# Fitting an antibody Fv to the surface of NXNL2

A site made of exposed loops and largely polar helix faces is already comfortable in water, so a binder has to compensate for the water it displaces. That was the problem posed by human nucleoredoxin-like protein 2 (NXNL2). The structures here were modeled, so read every effect on binding as a prediction rather than a measurement.

Target: MVDILGERHLVTCKGATVEAEAALQNKVVALYFAAARCAPSRDFTPLLCDFYTALVAEARRPAPFEVVFVSADGSSQEMLDFMRELHGAWLALPFHDPYRHELRKRYNVTAIPKLVIVKQNGEVITNKGRKQIRERGLACFQDWVEAADIFQNFSV

Starting Fv: VH: QVQLVQSGAEVKKPGSSVKVSCKASGGTFSSYAIHWVRQAPGQGLEWMGVIIPIFGTADYNQRFKGRVTITADESTSTAYMELSSLRSEDTAVYYCARDSEYYDYAFDIWGQGTLVTVSS VL: DIVMTQTPLSLSVTPGQPASISCRSSQSLLYSDGETYLHWYLQKPGQSPQLLIYEVSNRFSGVPDRFSGSGSGTDFTLKISRVEAEDVGVYYCMQSIELPYTFGQGTKLEIK

Backbone model:
């Protein structure tokens, strides 16, 4: 993740700061572009939360998967309220980090919500993560981890 | 059920500006990109730029060199394209179009088009 | 910018006969996600363009199965197995892999 996030810090929904490299190393990373006032984002976020929880939080052997929320909210308070209300226990770019805009441009995000699944080097595995989760549920993660060429044992 | 309805035809003089509107109905406006594409008489399609209304940001085809301004008003579900310093070669039909997640970057819904005629 | 080149620019076809339209890009349209961002549109006389084929070979909703798309990398083809009167219009390919999005010049299909 060095190329994408460098030495940046990410935040949890409780405000704790973590180093991006340490948090994302050797994982499939989902970049989640969304905003609280976007009705489709509010509809999808609980589904993504269920997906993440099954793979990571409630699994006997957590999958090598992490979500980084890239907020398009209009204020820090809107972002935090959104995360508290609907998000899973994943990470986010800080609201004031201008890199939020660079990531949107890098991945050519022209609509939200958008879930872009990336390898460690930032290459796109799929930009249709939202569609795949809706249509295939947990089964789509196996394709992502194979594309990322990550070998690990995990249970779903 | 989603439709894009554009403003009516306009006749303009060289050097003036035109502002074309594109109103979305039957769907969520803020989360979809709205693109602008023009077509001169008897010619092909030319992409002009895009806006994502919730971000309030636009990207432009550089061949228009800052003459194009694309904006959106979420409260009215309307996107706008303004072309300034009009020339006779700007005579064209101007379309707005939406992309969607299922068709990533393909335009699945198009407006009816707005003819802009620039003549002296 | 990516240059999209269509051939032929004009076709005149007897009803019931096949038609084939070529589109070539100046750069590969294959993205790192394994998808190819090449789309086809039909503009019938007096109408707005309408989506016909997306991502090389997927027919848009309501598009008859006589339309098919194929190709990879930089070379793509739209085929109509049996041309009907309603197929008259101008066909455009478009790339959406990078901004600015660019279209081919168009291929005008007419009935003989």
């Amino acid at each position: 993740m060095v190329d994408i996030l460098g030495e940046r810090h990410l935040v949890t929904c409780k405000g704790a700061t973590v180093e991006a490299e340490a948090a994302l190393q050797n994982k499939v990373v989902a970049l989640y572009f969304a905003a609280a006032r976007c009705a489709p984002s509010r509809d999808f976020t609980p589904l993504l939360c269920d997906f993440y929880t099954a793979l990571v939080a409630e699994a006997r052997r957590p999958a090598p998967f992490e979500v980084v929320f890239v907020s398009a909210d209009g204020s820090s308070q809107e972002m935090l309220d959104f995360m508290r209300e609907l998000h899973g226990a994943w990470l986010a770019l800080p609201f004031h980090d201008p890199y939020r805009h660079e990531l949107r441009k890098r991945y050519n995000v022209t609509a939200i919500p958008k879930l872009v699944i990336v390898k460690q080097n930032g290459e796109v595995i799929t930009n249709k993560g939202r569609k795949q989760i809706r249509e295939r549920g947990l089964a789509c993660f196996q394709d992502w981890v194979e594309a990322a060429d990550i070998f690990q044992n995990f249970s779903v | 059920q989603v439709q894009l309805v554009q403003s009516g035809a306009e006749v303009k003089k060289p050097g003036s500006s035109v502002k074309v509107s594109c109103k979305a109905s039957g769907g969520t406006f803020s989360s979809y990109a709205i693109h602008w594409v023009r077509q001169a008489p008897g010619q092909g399609l030319e992409w002009m730029g895009v806006i994502i209304p919730i971000f309030g940001t636009a990207d432009y085809n550089q061949r228009f060199k800052g003459r194009v301004t694309i904006t959106a008003d979420e409260s009215t579900s309307t996107a706008y394209m303004e072309l300034s310093s009009l020339r006779s070669e700007d005579t064209a039909v101007y379309y707005c179009a939406r992309d969607s997640e299922y068709y990533d970057y393909a335009f699945d819904i198009w407006g009816q088009g707005t003819l802009v005629t620039v003549s002296s | 910018d990516i240059v999209m080149t269509q051939t032929p620019l004009s076709l005149s076809v007897t009803p019931g006969q096949p038609a084939s339209i070529s589109c070539r890009s100046s750069q590969s349209l294959l993205y790192s996600d394994g998808e190819t961002y090449l789309h086809w549109y039909l503009q019938k006389p007096g109408q707005s363009p309408q989506l016909l084929i997306y991502e090389v070979s997927n027919r848009f909703s309501g598009v008859p199965d006589r339309f098919s798309g194929s190709g990879s990398g930089t070379d793509f083809t739209l085929k109509i197995s049996r041309v009907e009167a309603e197929d008259v219009g101008v066909y455009y390919c478009m790339q959406s892999i990078e901004l600015p999005y660019t279209f081919g010049q168009g291929t005008k299909l007419e009935i003989k």

HC and LC mark the binder's heavy and light chains, and residues without a prefix belong to the target. Numbering is sequential along each chain.

## Around the CDR loops

Round 1 combined LC I97T and LC L99W in CDR-L3, and predicted binding stayed equally poor. The starting Fv had no reliable docking position, and adding a hydroxyl and a large ring did not supply one.

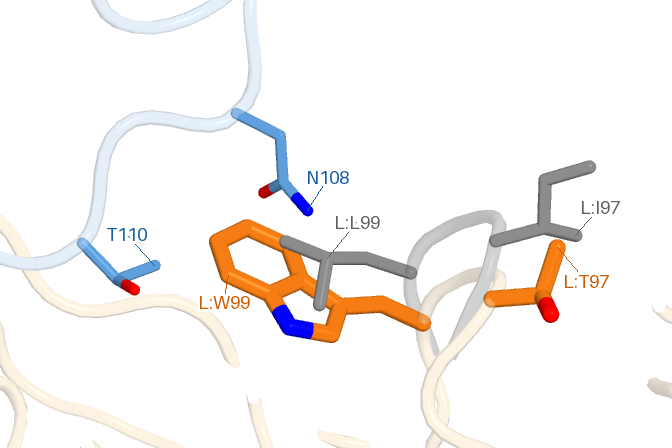
LC L99W and LC I97T near target N108 and T110, with old side chains gray, new ones orange and target residues blue. Here and below, any dashes link polar atoms that lie close in one sampled model; a bond that most other predictions lack is treated as absent in the text.

Round 2 paired HC I54W in CDR-H2 with LC E55L in CDR-L2 and did no better in silico. With more hydrophobic surface and one acid fewer, the Fv still lacked a convincing placement.

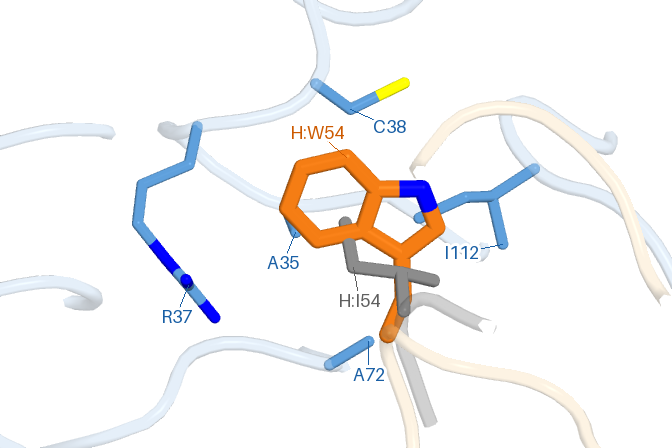
HC I54W with target A35, R37, C38, A72 and I112.

In round 3, LC S32R in CDR-L1 left the design no more likely to bind, by the model. The pose was too uncertain to assign the arginine a partner, and the starting Fv remained the current lead.

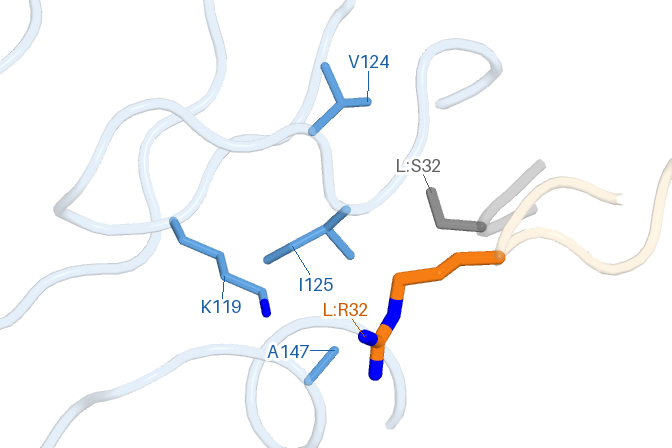
LC S32R near target K119, V124, I125 and A147, with the old binder laid onto the new pose.

Round 4 introduced HC V50E in CDR-H2 and HC Y105W in CDR-H3, and the result was predicted to bind far better. A defined complex appeared, in which HC W105 hydrogen-bonded to the backbone of N108 and lay against N108 and T110. HC E50 only grazed those residues.

An indole offers a broad face and a hydrogen-bond donor, which plausibly suited this exposed loop, although the round could not separate the two substitutions. Both were carried forward.

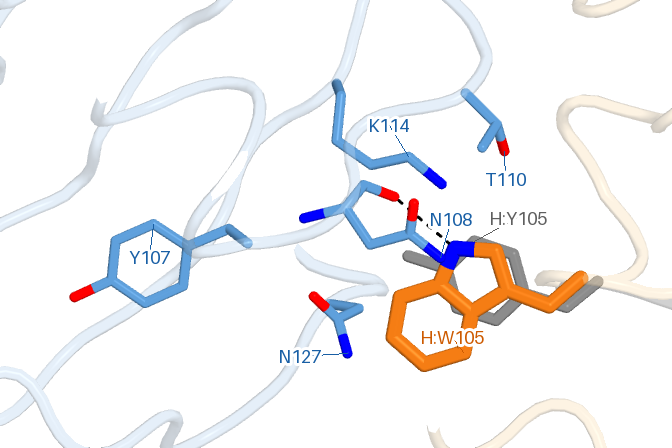
HC Y105W with target Y107, N108, T110, K114 and N127.

## CDR-H3, CDR-L3 and the target's N108 loop

Round 5 tried HC Y103G in CDR-H3 with LC L99W, and predicted binding was essentially unchanged. HC Y103 had made no consistent contact, whereas the glycine's backbone hydrogen-bonded to K114. LC L99 had brushed N108, and the tryptophan merely brushed K105 as well.

Elsewhere, HC D59 switched its salt bridge from R104 to K105, and HC D104 lost its bridge to K114. Gains and losses may have canceled, and the pair was not kept.

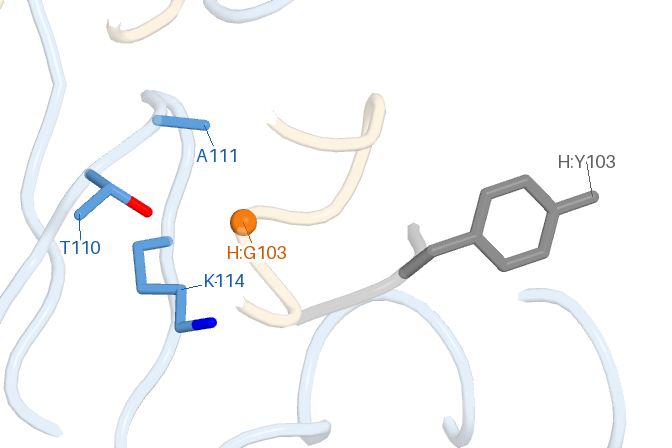
HC Y103G near target T110, A111 and K114, with the old binder superimposed on the new pose.

LC L99W alone, in round 6, underperformed the current lead in silico. The ring turned a glancing contact with N108 into real packing, while HC Y102 gained a hydrogen bond to R130 and LC Y37 gained one to N127. These added contacts did not explain the decline.

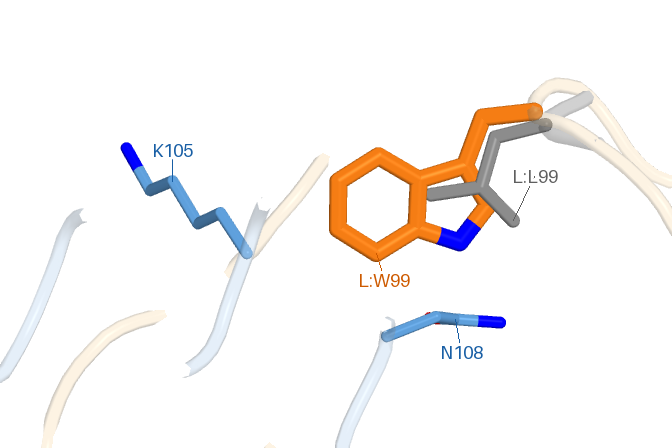
LC L99W beside target K105 and N108.

Round 7 made three CDR-L3 substitutions, LC I97T, LC L99Y and LC Y101W, and was predicted to bind worse. LC position 97 had no lasting contact either way. LC Y99 packed against N108 and hydrogen-bonded to it, but LC W101 lost the hydrogen bond that LC Y101 had made to that residue. CDR-L1 also gave up some packing, at LC Y31 and LC S32.

Losing the original tyrosine's bond may have mattered, as may a larger ring at LC position 99. The round 4 design stayed the current lead.

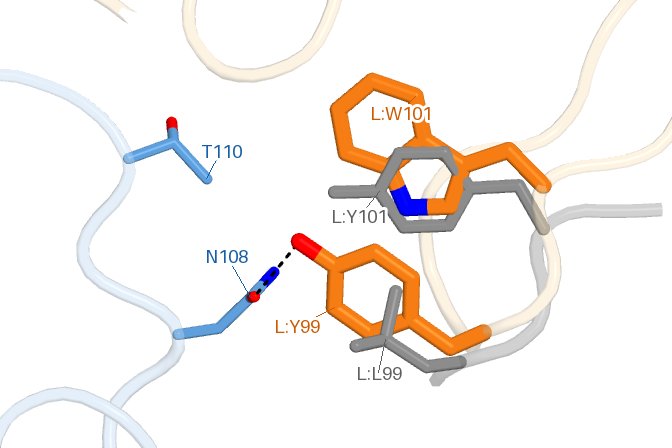
LC L99Y and LC Y101W with target N108 and T110.

## CDR-H2 and the target's R104 helix

With HC T57E in round 8, predicted binding was slightly improved. The threonine had only just reached R104. The longer glutamate formed a salt bridge with it, hydrogen-bonded to H101 and packed against both. Reach and negative charge probably suited this basic helix face, with the cost of desolvating the charges perhaps limiting the gain. The substitution joined the current lead.

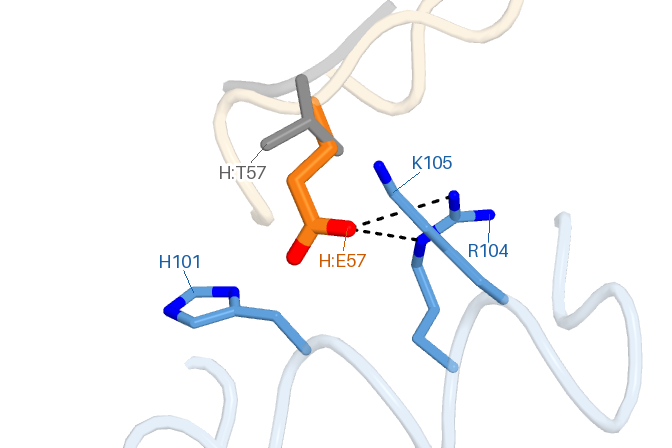
HC T57E facing target H101, R104 and K105.

Round 9 combined HC F55W with LC L99W and performed about level with the current lead in silico. HC F55 had nestled among F33, A72, R104 and I112, and tryptophan kept those neighbors while adding R100. LC W99 packed against K105 and N108 and hydrogen-bonded to the latter.

Meanwhile, HC E57 lost its salt bridge to R104 and HC E50 acquired one. The interface seemed to have rearranged without net benefit, and neither substitution was retained.

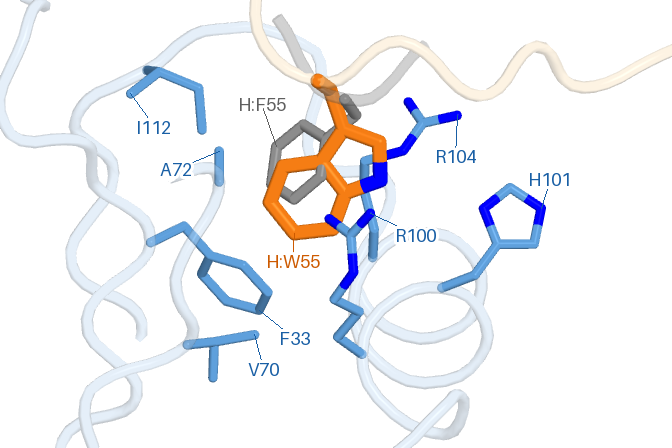
HC F55W among target F33, A72, R100, R104 and I112.

## The heavy-chain loops from helix to strand

Round 10 applied HC E57T and HC W105F, making the design far less likely to bind, by the model. No dependable pose remained, so neither the glutamate's hold on H101 and R104 nor the tryptophan's on the N108 loop had a clear replacement.

Because the glutamate had brought only a slight gain, the phenylalanine was the likelier cause. Its smaller ring cannot donate the hydrogen bond to the N108 backbone. Both substitutions were discarded.

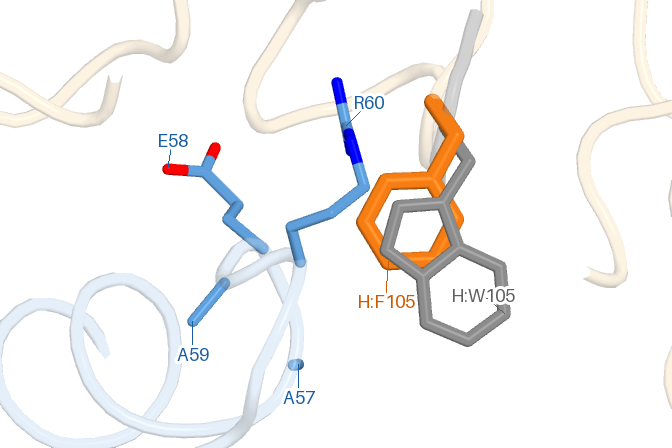
HC W105F near target A57, E58, A59 and R60, with the old binder laid onto the new pose.

In round 11, HC Y103G alone slightly outperformed the current lead in silico. A tyrosine with no steady partner gave way to a glycine whose backbone hydrogen-bonded to T110 and K114. Neighboring HC Y102 gained a backbone hydrogen bond to K114 and packing against R130, although HC E101 lost its salt bridge to R130.

Glycine's flexibility probably let the CDR-H3 main chain approach the target more closely, and it was carried forward. In round 5, LC L99W may have masked this small benefit.

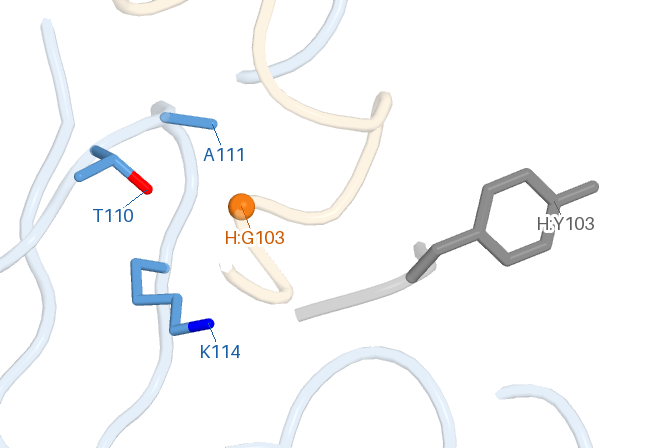
HC Y103G with target T110, A111 and K114, the old binder overlaid on the new pose.

Round 12 tested HC W105N, and predicted binding was greatly reduced. Asparagine hydrogen-bonded to N108 and T110 but lacked the indole's packing against them. HC D99 also stopped packing against T110, and HC D59 lost its bridge to R104.

This single substitution isolated the importance of HC W105, which stayed. Together with the tyrosine and phenylalanine designs, it suggested that the position needed both a large flat surface and a suitably placed donor.

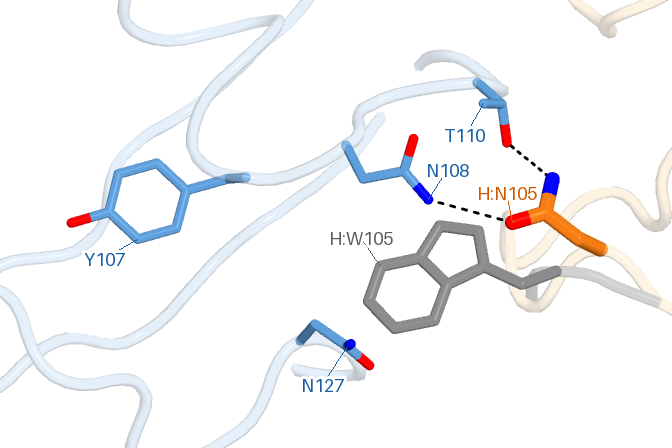
HC W105N beside target Y107, N108, T110 and N127.

## CDR-H1, CDR-H2 and the patch around target A72

Round 13 brought together HC T28D in CDR-H1 and HC F55W, leaving predicted binding about the same. The aspartate rested against P40, where threonine had made no stable contact. The tryptophan reached R100 and H101 but gave up I112, and the salt bridge from HC E57 to R104 disappeared. The larger ring apparently exchanged contacts more than it added to them, and the current lead stood.

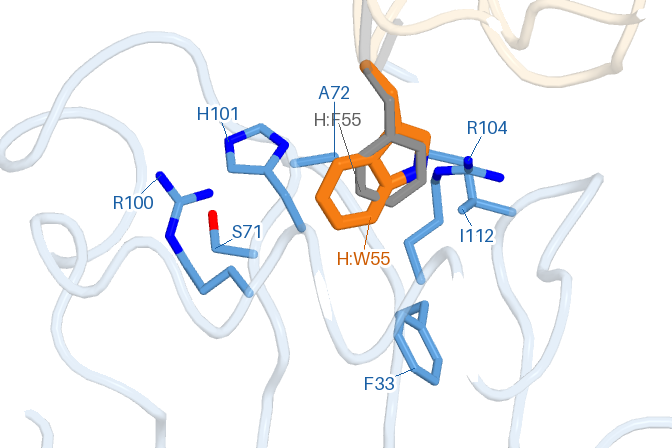
HC F55W with target F33, A72, R100, H101, R104 and I112.

Round 14 used HC T28D and HC F55W along with LC I97Y, and the design was about as likely to bind as the current lead, by the model. HC D28 again met P40, and HC W55 made the same exchange while also touching S71. LC Y97, like the isoleucine before it, found no steady partner.

The HC E57 salt bridge survived this time, so its loss could not fully explain the earlier level results with HC F55W. None of the three substitutions was adopted.

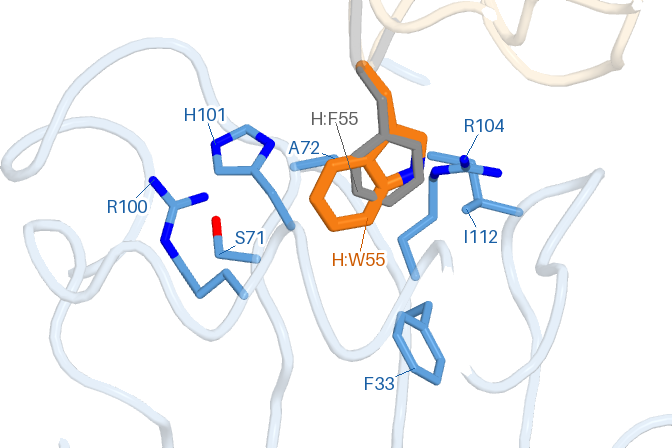
HC F55W near target F33, S71, A72, R100, H101 and R104.

In round 15, HC I54V was predicted to bind about equally well. Isoleucine had packed against R37, A72 and I112. Valine kept A72 and I112, picked up C38 and hydrogen-bonded to R37 through its own backbone, while HC F55 slipped off I112. The patch appeared to accept either branched aliphatic residue, and the isoleucine stayed.

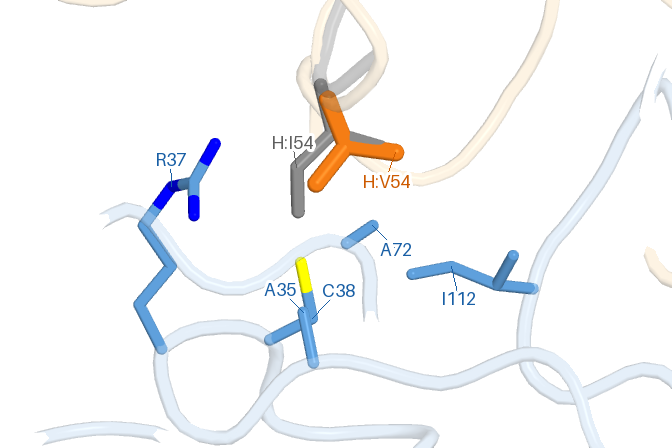
HC I54V among target A35, R37, C38, A72 and I112.

## The interface as a whole

The best design overall came from round 11. It carried HC V50E, HC T57E, HC Y103G and HC Y105W, had a confidently modeled interface, and was predicted to bind far better than the starting Fv.

Final Fv: VH: QVQLVQSGAEVKKPGSSVKVSCKASGGTFSSYAIHWVRQAPGQGLEWMGEIIPIFGEADYNQRFKGRVTITADESTSTAYMELSSLRSEDTAVYYCARDSEYGDWAFDIWGQGTLVTVSS VL: DIVMTQTPLSLSVTPGQPASISCRSSQSLLYSDGETYLHWYLQKPGQSPQLLIYEVSNRFSGVPDRFSGSGSGTDFTLKISRVEAEDVGVYYCMQSIELPYTFGQGTKLEIK

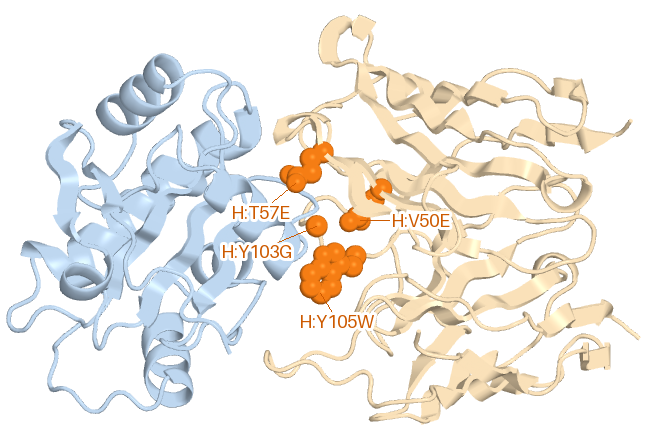
The whole final complex, with the target pale blue, the binder pale orange and side chains that differ from the start as orange spheres.

Above all, the predictions favored tryptophan at HC 105, covering N108 and T110 while bonding to the target backbone. HC E50 arrived with it and was never tested separately. Smaller gains came from glutamate at HC 57, facing H101 and R104, and glycine at HC 103, presenting its backbone to T110 and K114.

Around these, hydrophobic HC I54 and HC F55 covered the A72 and I112 patch, and LC Y101 hydrogen-bonded to N108. Acidic side chains met the target's basic ones: HC D59 paired with R104, framework HC E74 with R37, and HC D104 and LC E55 with K128, though none of these was tested alone.

The predictions argued against shrinking HC W105, enlarging LC L99 to tryptophan, or adding aromatic bulk at LC 99 and LC 101 together. Combinations with a larger ring at HC 55 brought no net gain. What they favored for this target was an indole on its N108 loop, close backbone contact beside it, and acids within reach of its arginines and lysines.